# Antibody variants against a Marinilactibacillus FeS cluster biogenesis protein

An arginine on a helix near the target's amino terminus stood out at the binding site, where two antibody loops met it. The target was a FeS cluster biogenesis domain-containing protein from Marinilactibacillus, and the binder was an antibody Fv. All structures and binding effects described here were computed, not measured.

Target sequence: MELGMTPRAQKRITNILENHSGKIELYYNENFQGSYACSIKGVFELRISNKISESLNALESPLGTVYIDPAKAEHLDDDPFIDYQEKMNTLQLKGRSGMMVDNLRVVNSLSKSL

Starting design: VH: QVQLQESGPGLVKPSETLSLTCTVSGFDITDDDWHWVRQAPGKGLEWLGVILDKDDAYYNTPFTSRLTISVDTSKNQFSLKLSSVTAADTAVYYCARNEGIHIAHWGQGTLVTVSS VL: EIVLTQSPDFQSVTPKEKVTITCRASQSVTKFLHWYQQKPDQSPKLLIKHADTLESGIPSRFSGSGSGTDFTLTINSLEAEDAATYYCQQRYLSRVTFGQGTKLEIK

Folding the sequences together gives this model.
């Protein structure tokens, strides 16, 4: 099970990591409210932390292992990859069906712990 | 409509520097990655390097001491300089645009012959 | 360095037959593997991107498959115009490699 990343996305994520050595999770944030009909819908984001639950599954990526909650993996499209749009300064999550998240947020909990 | 055009001398003497320019039209050069690829006569494709911006270029390992790729955003051009050439550097040289995860567009190529 | 090894190096084929070309990577490239067609005296042309996505304008007789280290380009019902050299290419990290190429000729 794999998560692709374009070289521009790799560069951007590496710059966000700076000197921090963290674990990367593709996190499905269910606190996000949208125009979805009958339930709270989530949106994927990248979360960087120093701890990863043993219940998470591994995705192989160019930056090493990225983790995902298997209970939320149903929301991930086939052939997922992260792209970076330089003009907009935005990361994007894409899949076989196209754009999943047009502004993929990165939440770095390592910097917040200080 | 994206177009890439290689330009430069077709003949270079051994030990001199091969210098090529790729002119990009129909697209802003700052939005993508830009490659140089060559092909010796009757041989396969050989990747030389890529430039992302003026400070960020990656080279194929055998070329790291001889190859420089640069970009001029004001002219919408990127360039290749290969020093200390020999007959082994005789090839068709292509510039190419990387669109996201793949090389999408290629120039028509220019033959550079290294000969006395 | 990620080495791509294509098989076969050369194949002489009859029109309307199915042709299969393989590409093996020395380490996982996920689906960041692409296929190019090059006819004599022409620039390479993108056929398949992201292992299995057909580029716009490419005939549906071309298809790609694979992920990780093992990839396949398939031409169903070969046509005479498909005589060319085919390359796989990866860009999993910042650096690129190409396979050595597979030359197809029509008998």
């Amino acid at each position: 099970m794999e998560l692709g990343m374009t070289p521009r996305a790799q560069k951007r994520i590496t710059n966000i990591l700076e000197n921090h050595s963290g674990k990367i999770e593709l996190y499905y944030n269910e606190n996000f409210q949208g125009s979805y009909a009958c339930s709270i819908k989530g949106v994927f984001e990248l979360r960087i932390s120093n701890k990863i639950s043993e219940s998470l599954n591994a995705l192989e990526s160019p930056l090493g292992t990225v983790y995902i909650d298997p209970a939320k993996a149903e929301h991930l499209d086939d052939d997922p990859f992260i792209d970076y749009q330089e003009k907009m300064n935005t990361l994007q999550l894409k899949g076989r069906s196209g754009m999943m998240v047009d502004n993929l947020r990165v939440v770095n909990s390592l910097s917040k712990s200080l | 409509q994206v177009q890439l055009q290689e330009s430069g001398p077709g003949l270079v003497k051994p030990s001199e520097t091969l210098s090529l320019t790729c002119t990009v039209s129909g697209f802003d050069i700052t939005d993508d990655d830009w490659h140089w690829v060559r092909q010796a006569p009757g041989k396969g494709l050989e990747w030389l390097g890529v430039i992302l911006d003026k400070d960020d270029a990656y080279y194929n390992t055998p070329f790291t001491s001889r190859l420089t790729i640069s970009v001029d955003t004001s002219k919408n051009q990127f360039s290749l300089k290969l020093s200390s050439v020999t007959a082994a550097d005789t090839a068709v040289y292509y510039c190419a645009r990387n669109e996201g995860i793949h090389i999408a567009h290629w120039g028509q190529g220019t033959l550079v012959t290294v000969s006395s | 360095e990620i080495v791509l090894t294509q098989s076969p190096d050369f194949q002489s084929v009859t029109p309307k037959e199915k042709v299969t070309i393989t590409c093996r990577a020395s380490q996982s490239v996920t689906k960041f593997l692409h296929w190019y067609q090059q006819k004599p005296d022409q620039s390479p042309k993108l056929l398949i991107k992201h292992a299995d996505t057909l580029e716009s304008g490419i005939p549906s007789r071309f298809s790609g498959s694979g992920s990780g280290t093992d990839f396949t380009l398939t031409i169903n019902s070969l046509e005479a115009e498909d005589a060319a050299t085919y390359y796989c290419q990866q860009r999993y990290l910042s650096r690129v490699t190409f396979g050595q190429g597979t030359k197809l000729e029509i008998k």

Binder residues are marked HC (heavy chain) or LC (light chain) and numbered sequentially along each chain. Initially, HC aspartates paired with target Arg8, Lys11 and Lys87. The LC covered target Gly4, Met5, Pro7, Pro62 and Phe81 and reached the charged Glu2, Asp79 and Arg96. The starting design served as the first lead.

## 1. LC Leu93

According to the prediction, tyrosine in place of LC Leu93 made the binder better at holding the target. Both side chains rested against target Pro62, and no new contact appeared. An aromatic face may fit the proline ring better than a branched chain does. This design became the current lead.

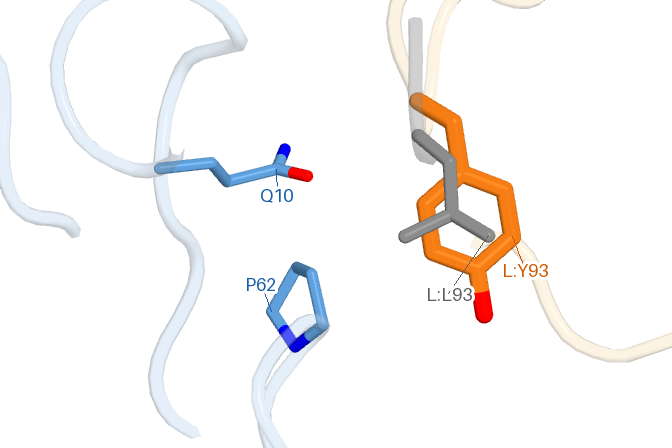
Tyrosine (orange) in place of LC Leu93 (gray), with target Gln10 and Pro62 in blue. Dashes in these pictures mark polar contacts in a single prediction; the text follows the consensus of the predictions, so the two can differ.

## 2. HC Asp33 and LC Ser94

With leucine in place of HC Asp33 and arginine in place of LC Ser94, predicted binding was much weaker than the current lead's. No reliable complex emerged. The aspartate had formed a salt bridge with target Arg8, while the serine only grazed Pro7. Losing the ion pair and adding a bulky cation could each have hurt.

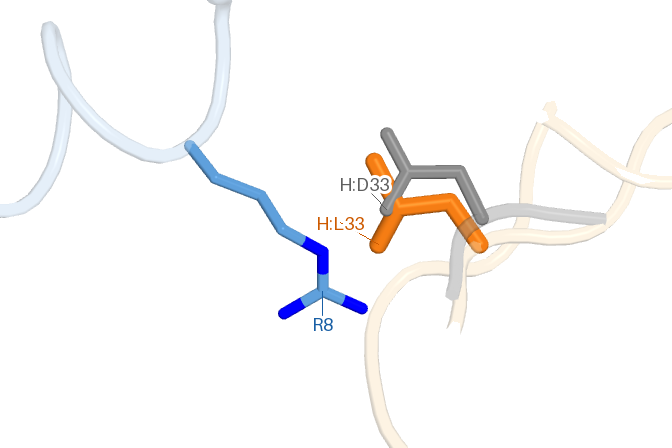
Leucine in place of HC Asp33 beside target Arg8, overlaid on the lead's pose.

## 3. LC Arg91

Methionine in place of LC Arg91: no appreciable change in predicted binding. The arginine's contact with target Pro7 disappeared, but HC Leu52 picked up that proline, and other contacts shifted. These changes may have offset one another. The replacement was not kept.

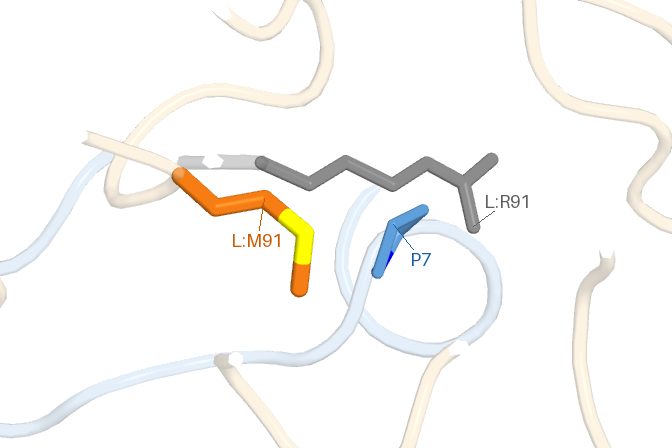
Methionine in place of LC Arg91, with target Pro7.

## 4. HC Asp33 and LC Phe32

The design with threonine in place of HC Asp33 and serine in place of LC Phe32 was dropped, being predicted to bind far worse. It could not be placed confidently on the target. Threonine lacks the charge that paired with target Arg8, and serine lacks the ring that covered Gly4 and Met5, so either loss could have been responsible.

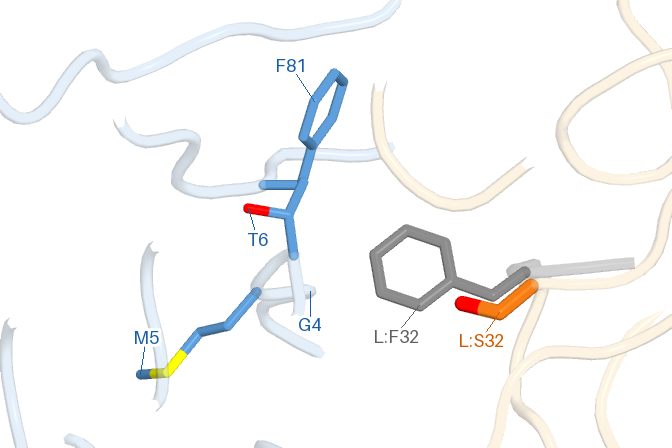
Serine in place of LC Phe32, overlaid on the lead's pose, with target Gly4, Met5, Thr6 and Phe81.

## 5. LC Phe32 and LC Tyr92

In the model, tyrosine in place of LC Phe32 and tryptophan in place of LC Tyr92 left the binder about as good at holding the target. The tryptophan spread across target Gly4, Glu60, Ser61 and Pro62, but this position's backbone hydrogen bond to Gln10 was lost. The new tyrosine kept target Gly4 and released Met5. Broader packing apparently only balanced the losses, and the current lead stood.

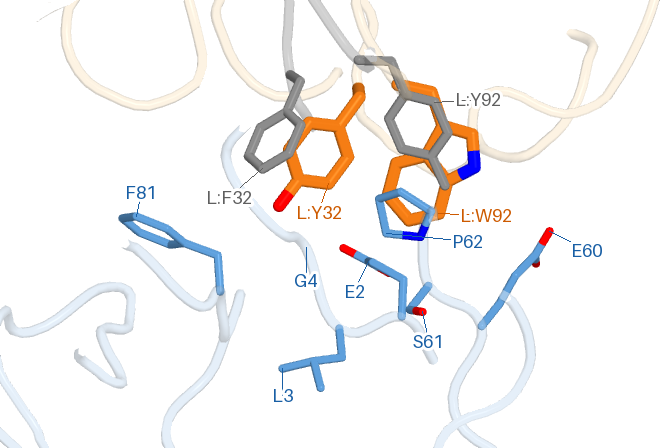
Tryptophan in place of LC Tyr92 and tyrosine in place of LC Phe32, with target Gly4, Glu60, Ser61 and Pro62.

## 6. LC Phe32 and LC His50

Computed binding was about the same with tyrosine in place of LC Phe32 and leucine in place of LC His50. The tyrosine again touched target Gly4 without Met5, and the leucine gave up the histidine's contact with Phe81. The contacts did not explain why these losses cost so little. Neither replacement was retained.

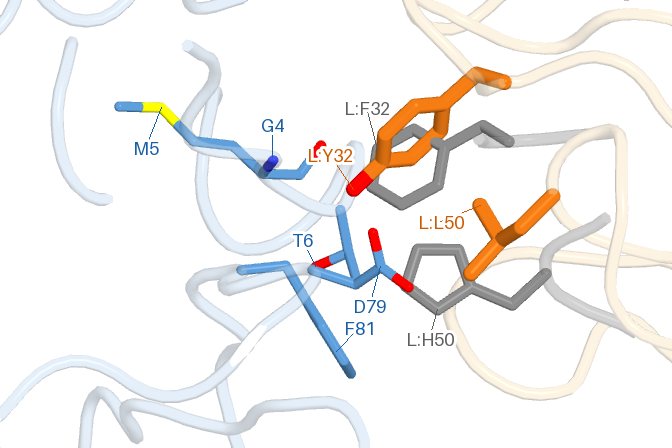
Tyrosine in place of LC Phe32 and leucine in place of LC His50, with target Gly4, Met5 and Phe81.

## 7. HC Leu52

Aspartate in place of HC Leu52: essentially no change in modelled binding. The position traded packing and a backbone hydrogen bond with target Arg8 for a salt bridge with Lys11. HC Lys54 also paired with target Glu86, while HC Asp56 stopped packing against Lys11. This basic patch seemed to accept another acid without net benefit, and the current lead remained.

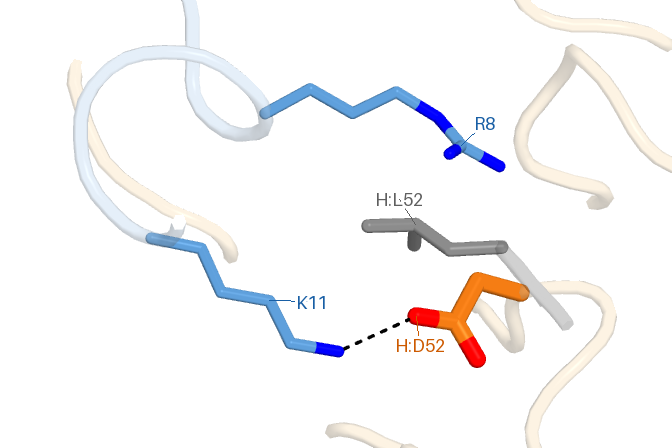
Aspartate in place of HC Leu52, with target Arg8 and Lys11.

## 8. HC Ile101 and LC Arg91

The design with tryptophan in place of HC Ile101 and valine in place of LC Arg91 was discarded for much weaker predicted binding. Its bound arrangement was uncertain. The original residues had lain against target Phe81 and Pro7, respectively. Since methionine had been tolerated at LC position 91, crowding by tryptophan was plausible, although the shorter, branched valine could also have contributed.

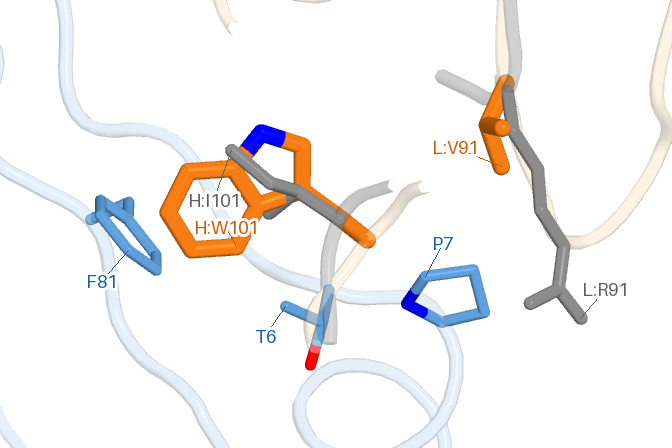
Tryptophan in place of HC Ile101 and valine in place of LC Arg91, overlaid on the lead's pose, with target Thr6, Pro7 and Phe81.

## 9. HC Ile101 and LC Tyr93

According to the prediction, leucine in place of HC Ile101 and isoleucine in place of LC Tyr93 made the binder worse at holding the target. The leucine still reached target Phe81, but the isoleucine lost Pro62, and neighbouring LC Tyr92 lost its hydrogen bond to target Gln10. This fitted a preference for a ring beside the proline, though neither replacement was isolated. Both were rejected.

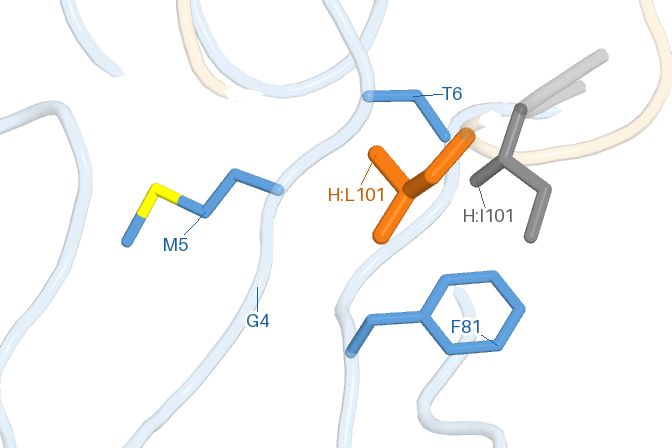
Leucine in place of HC Ile101, with target Thr6 and Phe81.

## 10. HC Asp56

With glutamine in place of HC Asp56, predicted binding was far weaker. The aspartate had lain against target Lys11 and formed a salt bridge with it, and no dependable complex was obtained without it. Glutamine is polar but longer and neutral, which suggested that a well-placed negative charge mattered here.

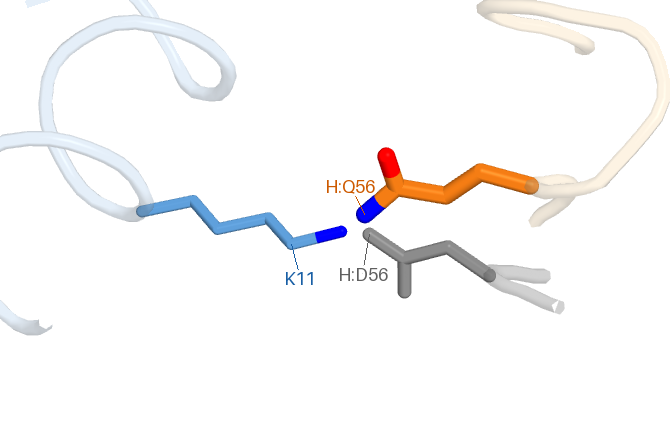
Glutamine in place of HC Asp56, with target Lys11.

## 11. LC Lys31 and LC Ser94

Serine in place of LC Lys31 and methionine in place of LC Ser94: a better predicted binder. The lysine had paired with target Asp79 but sat close to the like-charged Arg96. Serine hydrogen-bonded to both, probably relieving that repulsion, and LC His50 gained a backbone hydrogen bond to the same arginine. Methionine packed against target Pro7, which its predecessor had scarcely reached. Either replacement could have driven the gain, and both joined LC Tyr93 in the current lead.

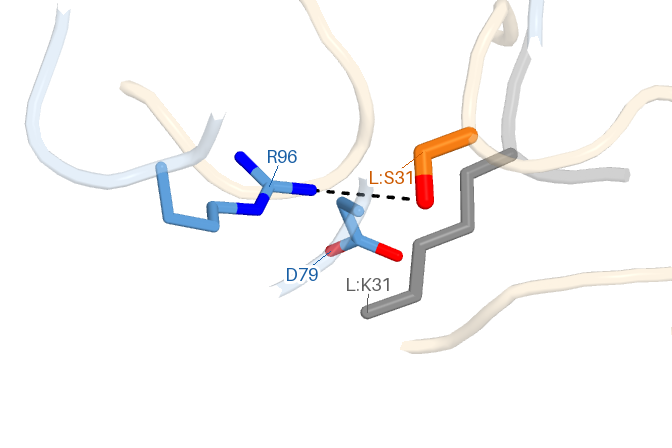
Serine in place of LC Lys31, with target Asp79 and Arg96.

## 12. HC Ala104 and LC Phe32

The design with glutamate in place of HC Ala104 and tyrosine in place of LC Phe32 was dropped, with far poorer computed binding. It yielded no trustworthy pose. The phenylalanine had covered target Gly4, Met5, Thr6 and Phe81, whereas the alanine had made no consistent contact. Tyrosine's earlier tolerance pointed to an indirect effect of glutamate, although the lead had changed since those designs.

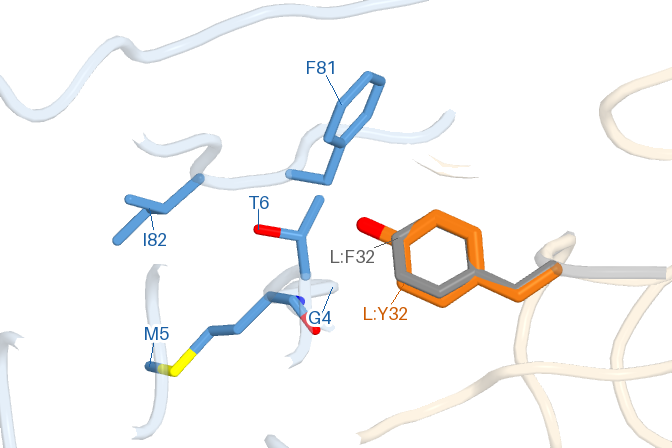
Tyrosine in place of LC Phe32, overlaid on the lead's pose, with target Gly4, Met5, Thr6 and Phe81.

## 13. LC Thr53

By the prediction, glutamate in place of LC Thr53 made the binder no better or worse at holding the target. A marginal contact with target Arg96 became a salt bridge, while HC Asp32 lost its backbone hydrogen bond to target Arg8. LC Asp52 already paired with target Arg96, so a second acid may have added little. It was not carried forward.

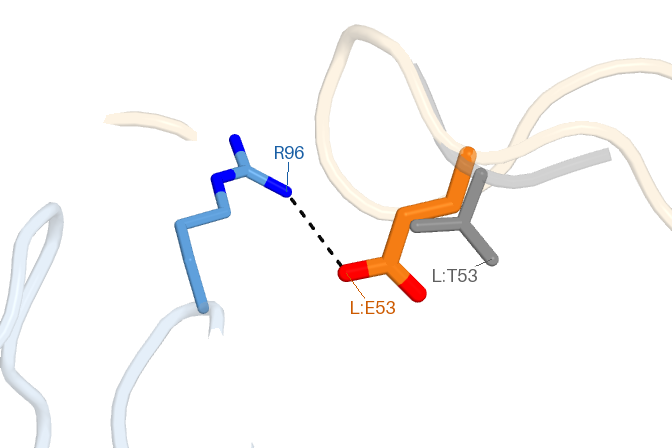
Glutamate in place of LC Thr53, with target Arg96.

## 14. HC Thr30 and HC Asp56

With lysine in place of HC Thr30 and tryptophan in place of HC Asp56, expected binding was much weaker. The complex could not be modelled with confidence. The threonine had only brushed target Glu86, but the aspartate had paired with Lys11. Losing that pair was the likelier cause, given design 10, though the added lysine was not tested alone.

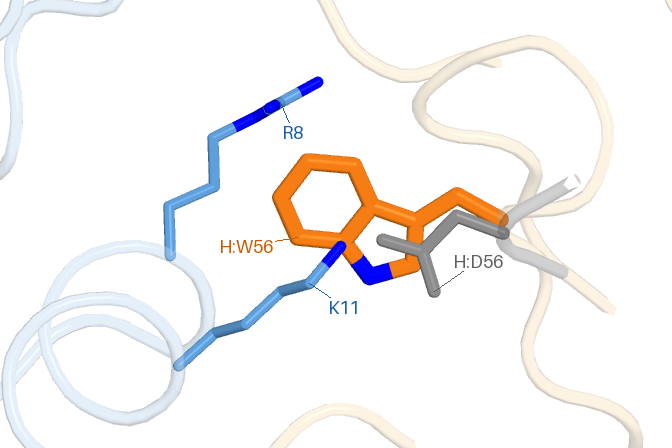
Tryptophan in place of HC Asp56, overlaid on the lead's pose, with target Arg8 and Lys11.

## 15. LC Thr30

Serine in place of LC Thr30: a worse binder in the model. Threonine had packed against target Glu2, whereas serine formed a hydrogen bond with it. That bond, which must compete with water, apparently did not repay the loss of threonine's methyl group. Threonine was retained.

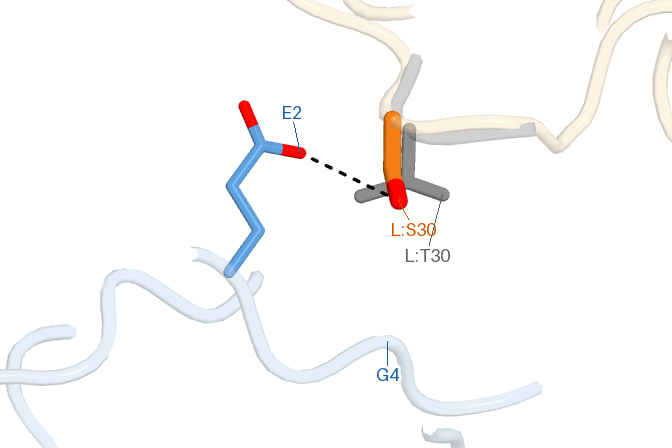
Serine in place of LC Thr30, with target Glu2 and Gly4.

## 16. HC Asp31 and LC Phe32

The design with leucine in place of HC Asp31 and asparagine in place of LC Phe32 was rejected, as it was predicted to bind far worse. Leucine still touched target Lys87 but could not form the salt bridge, and asparagine lost the ring's hold on Gly4, Met5, Thr6 and Phe81. The binder shifted, and HC Asp28 paired with target Lys87 instead. The two replacements' effects could not be separated.

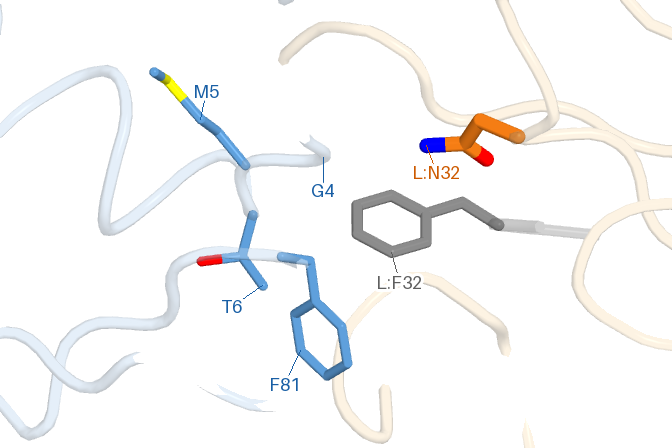
Asparagine in place of LC Phe32, with target Gly4, Met5, Thr6 and Phe81.

## The final design and the target's preferences

Design 11 was the best overall, carrying serine in place of LC Lys31, tyrosine in place of LC Leu93 and methionine in place of LC Ser94. It was predicted to bind far better than the starting design, with moderate confidence in its modelled interface.

Final design: VH: QVQLQESGPGLVKPSETLSLTCTVSGFDITDDDWHWVRQAPGKGLEWLGVILDKDDAYYNTPFTSRLTISVDTSKNQFSLKLSSVTAADTAVYYCARNEGIHIAHWGQGTLVTVSS VL: EIVLTQSPDFQSVTPKEKVTITCRASQSVTSFLHWYQQKPDQSPKLLIKHADTLESGIPSRFSGSGSGTDFTLTINSLEAEDAATYYCQQRYYMRVTFGQGTKLEIK

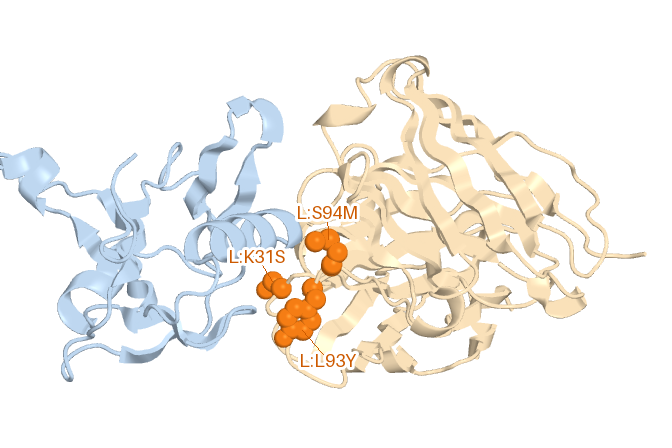
The final complex, with the target pale blue, the binder pale orange and the side chains that differ from the start as orange spheres.

The predictions favored acidic HC residues opposite the target's basic side chains: HC Asp56 at Lys11, HC Asp33 at Arg8 and HC Asp31 at Lys87. Only the first was tested alone, but every design that removed one of these charges fared far worse.

On the LC, they favored rings over the uncharged surface, with LC Tyr93 on target Pro62 and LC Phe32 across target Gly4, Met5, Thr6 and Phe81. Threonine was preferred to serine at LC position 30, beside target Glu2. Small, neutral LC Ser31 between target Asp79 and Arg96 was favored jointly with hydrophobic LC Met94 on target Pro7.

The predictions argued against neutralizing those three aspartates and, less directly, against small polar residues at LC position 32, great bulk at HC position 101 and an acid at HC position 104. Extra salt bridges to target Lys11 or Arg96, both already paired, brought no predicted gain.